The target was a PPOX class F420-dependent enzyme, or possibly one domain of it, with this sequence: METRAGLDRINELGQRDHFLAVAITQRRSGEPAASVVNAGVLDHPVTGEPVVAFVARGRTAKLTHLRRTPAATLVFRADWEWIGVSGSVELAGPDDPLEGIDAERLRVLLRDIYHAAGGVHPDLEAYDREMVADRRTAVLITPERFTSNPSGGDHQEDE

The site was rich in arginine. It comprised target R27 and R28, a loop running from R57 to T60, and the following helix, which carries A61, T64, H65, R67 and R68. Target E130, A133, D134 and R135 lay alongside.

The starting design was a 64-residue minibinder: MITFKTIDEAIDYFKANVKNYKTLDDLKEDIFELAFQLRLQGFSRKEIDKAIDEGEKAFKAKNQ

The predicted pose of the binder on its target:
């Protein structure tokens, strides 16, 4: 699947179901871990290339997984339709410095991810304070692989 | 599922096990996964944050 087509499909399915995605990361044991995130598509804040991103709390096992094994899969779905995206991960946060991202650029990035993931907040300054308080961290996935079902749901070929 | 009667028991558990971890992130992985279970047992966010802080402190002291 072409990258633009995959990203367009992510946005289509995301809009239909609150941009909810299942995030898959790898535990220290090698066992997959699954969680649910709000994720969206935006341009990487430094390179301008497209990424799929979500915001994680600083005190979450997901970040420990990603520091050790910087690769993730996200699955977006609505009804019987789905698309998975896999790729390499970069982190940007108070405990995970990323070159080119200072505290002010991080604040903007966290807002941009929130909006890309369908977020609406009546007071963005309160949002920023919450993000600092929870040591919130941007998880940026460079899309490398897409897997989906054919349009229309439960057809006989899903990849 | 690991359960504790008090948050101090959880803190003691982490302190007793810090030598089993090679890196702070390995310890954090187990503590953060257990944090969800502690929320289900009714411990507050502040109590859980205290347990995390004490575990991290004990790990750092082990390496100094």
């Amino acid at each position: 699947m072409e990258t633009r087509a995959g990203l367009d499909r992510i946005n289509e399915l995301g809009q239909r179901d609150h941009f909810l995605a299942v995030a898959i990361t790898q535990r220290r044991s090698g066992e997959p871990a699954a969680s649910v995130v709000n994720a969206g598509v935006l341009d990487h804040p430094v390179t301008g290339e497209p990424v799929v991103a979500f915001v994680a709390r600083g005190r979450t096992a997901k970040l420990t997984h990603l520091r050790r094994t910087p690769a993730a899969t996200l699955v977006f779905r609505a009804d019987w339709e789905w698309i998975g995206v896999s790729g390499s991960v970069e982190l940007a946060g108070p405990d995970d410095p990323l070159e080119g991202i200072d505290a002010e650029r991080l604040r903007v990035l966290l807002r941009d991810i929130y909006h890309a993931a369908g977020g609406v907040h009546p007071d963005l300054e309160a949002y920023d304070r919450e993000m600092v308080a929870d040591r919130r961290t941007a998880v940026l996935i460079t899309p490398e692989r897409f897997t989906s079902n054919p349009s229309g749901g439960d057809h006989q070929e899903d990849e | 599922m690991i359960t504790f009667k008090t948050i101090d028991e959880a803190i003691d558990y982490f302190k007793a096990n810090v030598k089993n971890y090679k890196t702070l992130d390995d310890l954090k992985e187990d503590i953060f996964e257990l944090a969800f279970q502690l929320r289900l047992q009714g411990f507050s966010r502040k109590e859980i944050d205290k347990a995390i802080d004490e575990g991290e402190k004990a790990f750092k002291a082990k390496n100094q």

Its second and third helices faced the site, largely through acidic side chains. The effect of each swap on binding was judged computationally, so all structures and outcomes are predictions rather than measurements. Each round modified the best design so far, called the parent, and was compared with it.

## Round 1: F32->Y

Binder F32, in helix 2, rested against target R59, T60, A61 and T64 and was changed to tyrosine. The variant was expected to be a stronger binder and became the parent. Y32 touched the same residues, while binder D25 lost its salt bridge to target R67. The hydroxyl may suit this partly polar surface, but the contacts did not explain the gain.

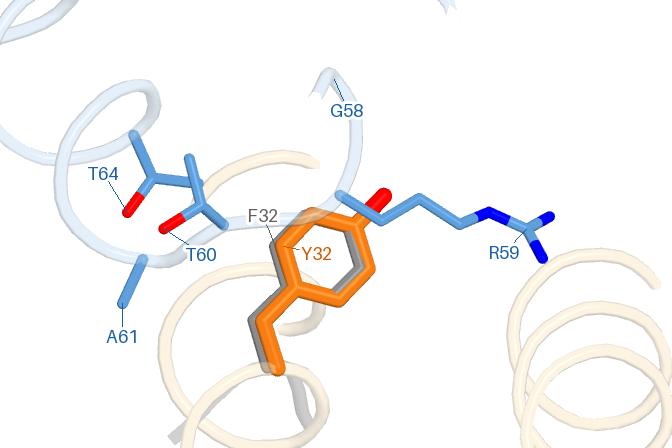
The F32->Y swap, with the old side chain in gray, the new one in orange, and target G58, R59, T60, A61 and T64 in blue. Only one of the repeated predictions is pictured each time, with dashes for its possible hydrogen bonds; the text goes by what most predictions agree on, which may be fewer bonds.

## Round 2: E56->K

This swap reversed the charge of binder E56, a helix 3 residue that only grazed target R59. A far weaker binder was predicted, and the parent was kept. The variant could not be placed on the target with confidence, plausibly because lysine brought a positive charge close to the arginine.

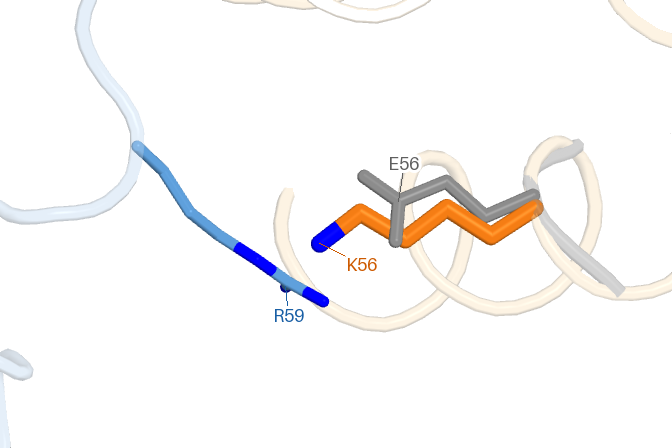
E56->K near target R59, with the variant laid onto the parent's pose.

## Round 3: A35->G and F36->E

Two neighbors in binder helix 2, A35 and F36, were replaced together. Neither had touched the target consistently. The resulting design was expected to be a stronger binder, and both swaps were carried forward. G35 made no lasting contact, whereas E36 formed hydrogen bonds to target T60 and the backbone of target A61. These bonds may have helped, although neither swap was tested alone.

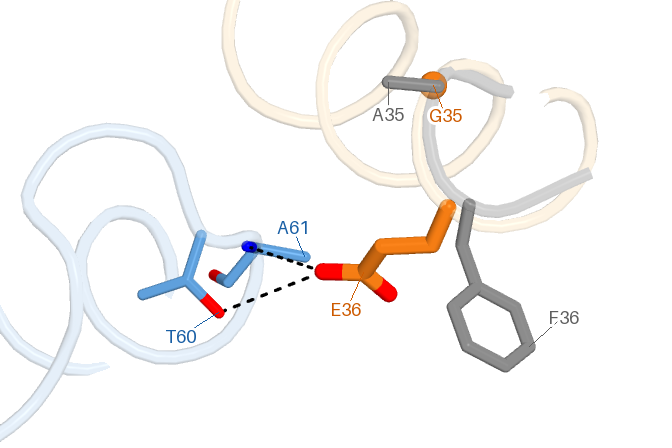
F36->E and A35->G, shown with target T60 and A61.

## Round 4: Y32->D and R45->D

Aspartate replaced both binder Y32, which lay against target R59, T60 and T64, and binder R45 in helix 3, which touched target R57 despite their like charges. The double variant was expected to be a much weaker binder and was dropped. No reliable bound arrangement emerged. Loss of the aromatic packing was a likely cause, but it could not be separated from the charge reversal at position 45.

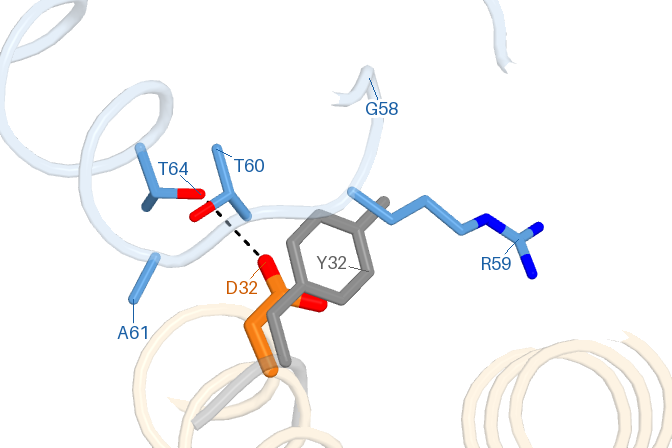
Y32->D beside target G58, R59, T60, A61 and T64.

## Round 5: I52->F

In helix 3, binder I52 leaned on target R59 and was exchanged for phenylalanine. The prediction was for a stronger binder, so F52 was retained. It also contacted R59, while binder E36 lost its hydrogen bond to the backbone of target A61. An aromatic face may accommodate arginine's flat, charged end better than a branched aliphatic group does.

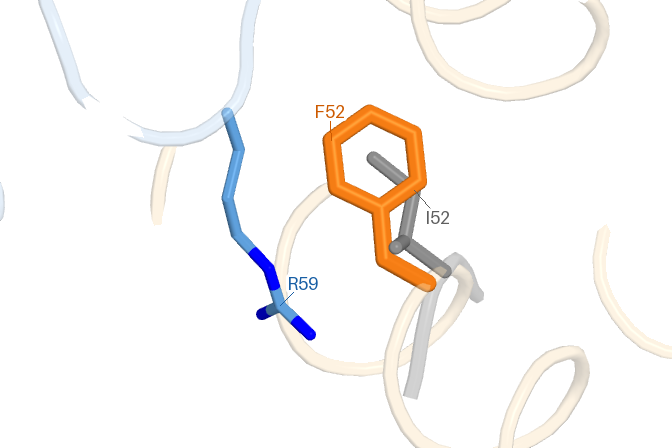
I52->F next to target R59.

## Round 6: R45->H

Binder R45, still pressed against the like-charged target R57, was changed to histidine. Expected binding was essentially unchanged, and the parent kept its arginine. H45 preserved the contact with R57 without the pairing of positive charges, which suggested that this repulsion carried little net cost.

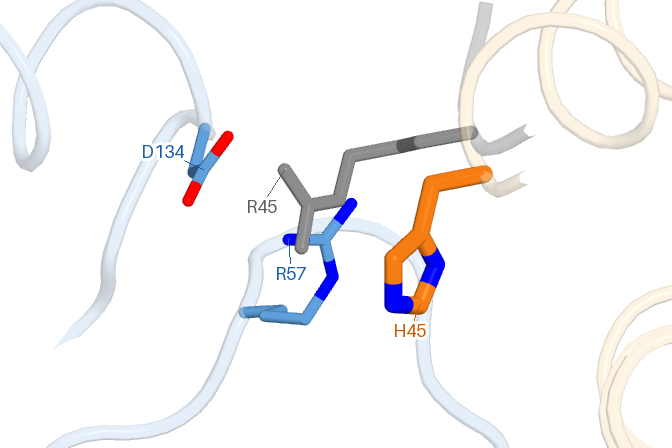
R45->H with target R57 and D134.

## Round 7: D53->F

Phenylalanine replaced binder D53, which formed a salt bridge from helix 3 to target R59. This design was expected to be a weaker binder and was set aside. F53 found no stable contact, and a salt bridge that binder E56 made to R59 in the parent also disappeared. The swap probably disrupted the arrangement of acidic groups around that arginine.

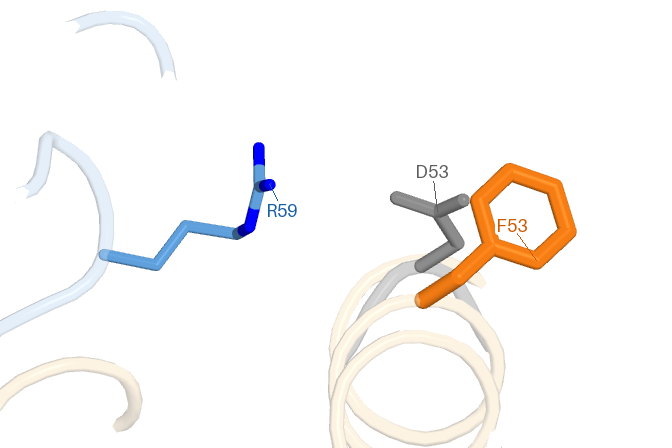
D53->F near target R59.

## Round 8: E33->I

Binder E33 in helix 2, the salt-bridge partner of target R27, became isoleucine. A weaker binder was expected, so E33 stayed. I33 lay against target A61 instead of pairing with R27. Elsewhere, binder R45 traded its proximity to target R57 for a salt bridge with target E130, and binder R39 came close to R57. The new contacts apparently did not make up for the lost charge pair.

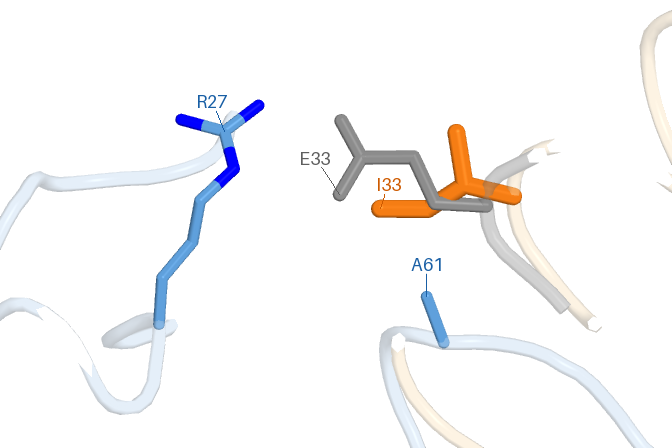
E33->I with target R27 and A61.

## Round 9: D53->E

This swap lengthened binder D53, which paired with target R59, by one methylene group. The variant was expected to be a weaker binder than the parent and was not kept. E53 retained the salt bridge and also lay against R59, but binder E56 again lost its own bridge. Charge alone therefore seemed insufficient, and the shorter aspartate may let both acids reach the arginine.

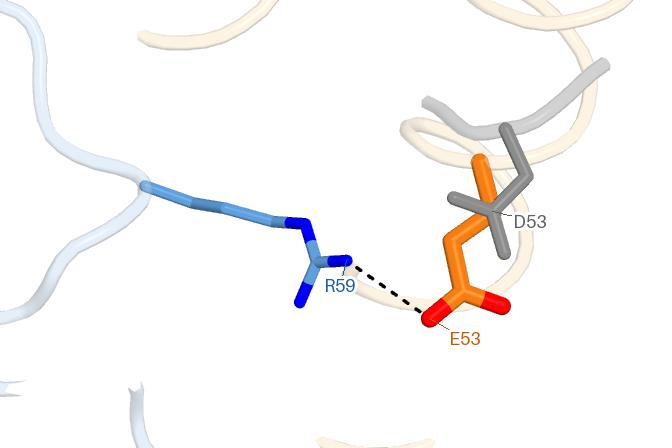
D53->E beside target R59.

## Round 10: E36->V

Valine was substituted for binder E36, which by then only brushed target A61. Predicted binding stayed about level, and the parent was retained. V36 had no persistent contact, binder Y32 lost its packing against target T64, and binder D25 regained its salt bridge to target R67. In this parent, the glutamate appeared to contribute little.

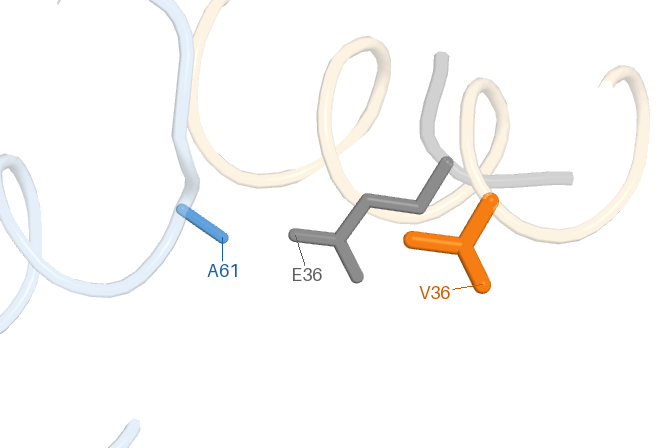
E36->V near target A61.

## Round 11: D49->W

Binder D49 in helix 3 held target R59 through a salt bridge and a backbone hydrogen bond, and was replaced by tryptophan. The result was expected to be a stronger binder and became the new parent. W49 spread across target R59, D134 and R135. Binder R45 left target R57 to pair with target E130 and touch A133, while binder R39 approached R57. The broad indole surface, perhaps aided by the shift of R45, probably outweighed the lost polar bonds.

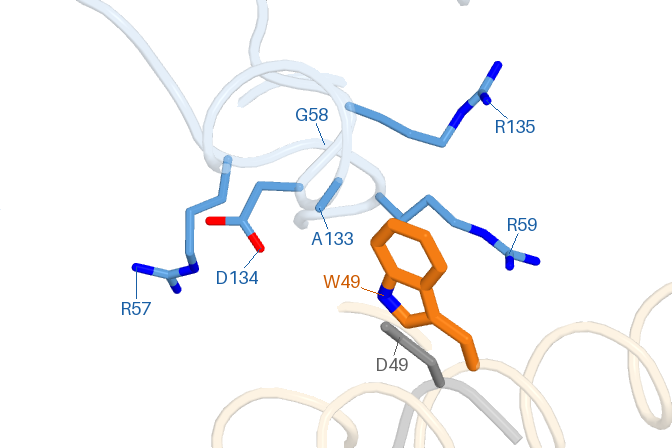
D49->W among target R57, G58, R59, A133, D134 and R135.

## Round 12: E29->D

Binder E29 in helix 2 was shortened to aspartate. It had formed salt bridges with target R28 and R68, hydrogen-bonded to H65 and the R28 backbone, and lain against R28, T64 and H65. A far weaker binder was predicted, and the swap was discarded. D29 kept both salt bridges and gained a hydrogen bond to target T64, but lost the original hydrogen bonds and packing. The position appeared to need glutamate's reach as well as its charge.

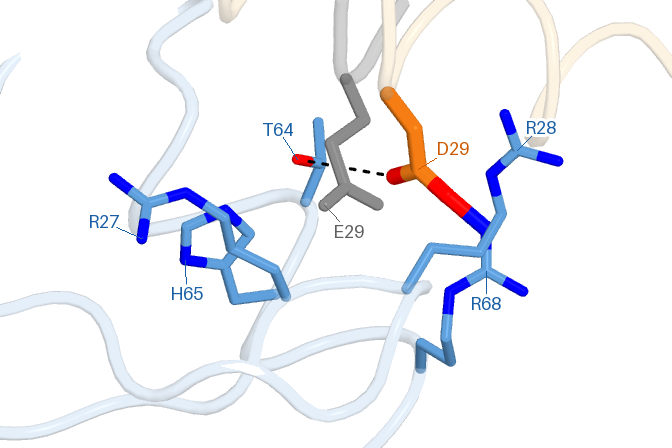
E29->D with target R27, R28, T64, H65 and R68.

## Round 13: R39->E

Binder R39 in helix 2 sat near the like-charged target R57 and was changed to glutamate. The variant was expected to bind about as well as the parent, which stayed in place. E39 formed a salt bridge with R57, and binder E36 regained its bond to the target A61 backbone. However, binder R45 left target E130 and A133 for R57, and binder E29 lost its hydrogen bond to target H65. These gains and losses may have canceled.

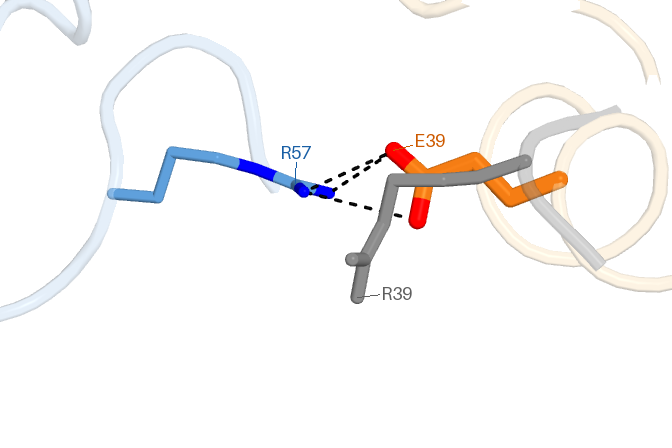
R39->E next to target R57.

## Round 14: K28->Q and F52->I

Binder K28 in helix 2, which lightly touched target T64, became glutamine, while binder F52, lying against target R59, reverted to isoleucine. Together the swaps were expected to give a weaker binder, and neither was kept. Q28 skimmed target T64 and R67, and I52 still contacted R59. Binder E36 gained a bond to the target A61 backbone, but binder R45 lost its bridge to target E130. Given round 5, removal of the aromatic ring was the likelier cause.

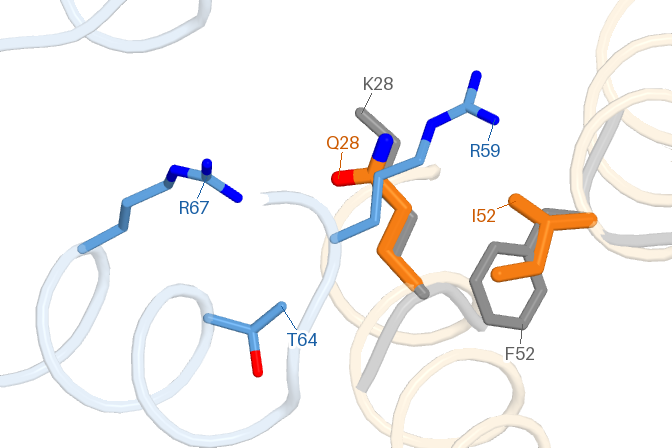
F52->I and K28->Q, shown with target R59, T64 and R67.

## Round 15: K28->Q

Binder K28, with its marginal contact to target T64, was next changed to glutamine alone. No appreciable change in binding was predicted, and the lysine remained. Q28 again only skimmed target T64 and R67, and binder Y32 picked up contact with target A61. This result pointed to F52->I as the source of the previous round's decline.

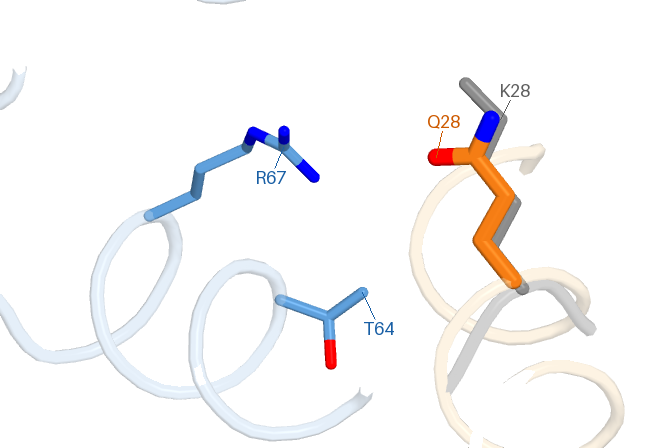
K28->Q near target T64 and R67.

## Round 16: D25->L and A61->E

Leucine replaced binder D25 in helix 2, which scarcely reached target R68. Glutamate replaced the binder's own A61 in helix 3, which had no regular target contact. This combination was expected to be a stronger binder, and both swaps entered the parent. L25 settled against target T64, R67 and R68, binder Y32 gained contact with target A61, and binder E61 formed no lasting contact. Leucine packing along the arginines' aliphatic stems was a plausible explanation, though neither swap was isolated.

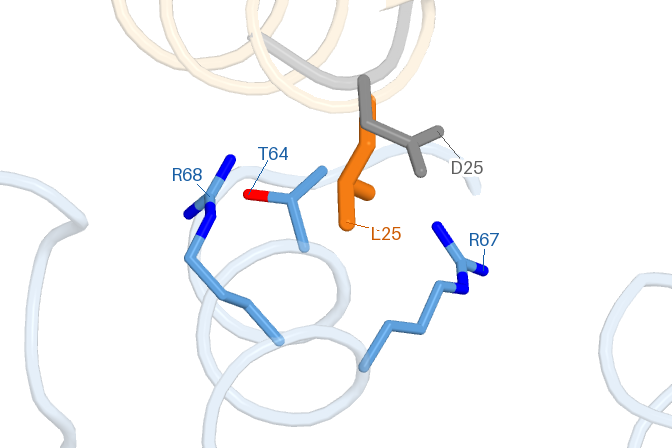
D25->L with target T64, R67 and R68.

## Round 17: E47->D

Binder E47, a helix 3 residue without consistent target contact, was shortened to aspartate. The two designs were expected to be comparable binders, and the parent was kept. D47 likewise did not engage the target, which probably explained the lack of effect.

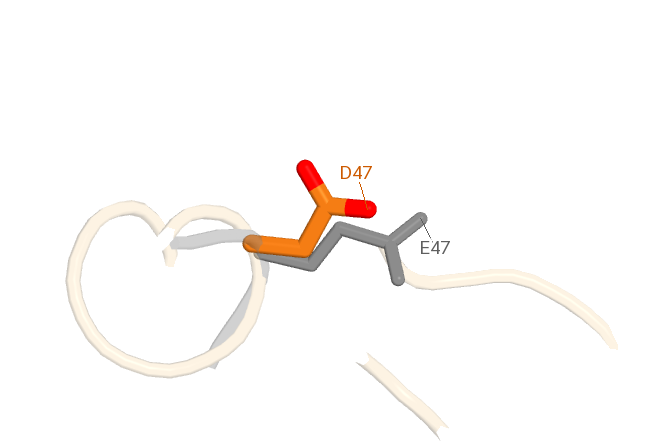
E47->D, with no target residue close enough to be drawn.

## The resulting design

The best design overall was the one from round 16, with this sequence: MITFKTIDEAIDYFKANVKNYKTLLDLKEDIYELGEQLRLQGFSRKEIWKAFDEGEKAFKEKNQ

It carried D25->L, F32->Y, A35->G, F36->E, D49->W, I52->F and A61->E. Its interface was modeled with confidence, and it was expected to be a far stronger binder than the starting design.

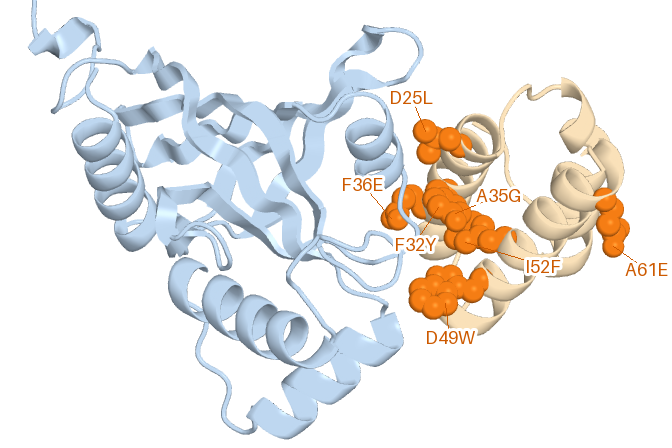
The final complex, with the target in pale blue, the binder in pale orange, and side chains that differ from the start as orange spheres.

The predictions favored a binder that met this site's arginines with both well-placed acids and broad packing surfaces. On helix 2, they called for glutamate at position 29 to reach target R28, H65 and R68, and glutamate at 33 to pair with target R27. Tyrosine was preferred at 32, over target R59, T60, A61 and T64. Leucine at 25 appeared to suit the target helix, although it arrived with a second swap. Binder D26 and D30 added salt bridges but were never varied.

On helix 3, the favored arrangement surrounded target R59 with tryptophan at 49, phenylalanine at 52, aspartate at 53 and glutamate at 56. The single swaps tried at binder positions 28, 36, 39, 45 and 47 made little predicted difference, even when they relieved a close pairing of like charges.

The predictions argued against placing a positive charge at binder position 56, replacing the acids at 33 or 53 with hydrophobic residues, and removing the aromatic ring at 52 or, less certainly, at 32. They also argued against treating aspartate and glutamate as interchangeable, since position 29 favored the longer acid and position 53 the shorter.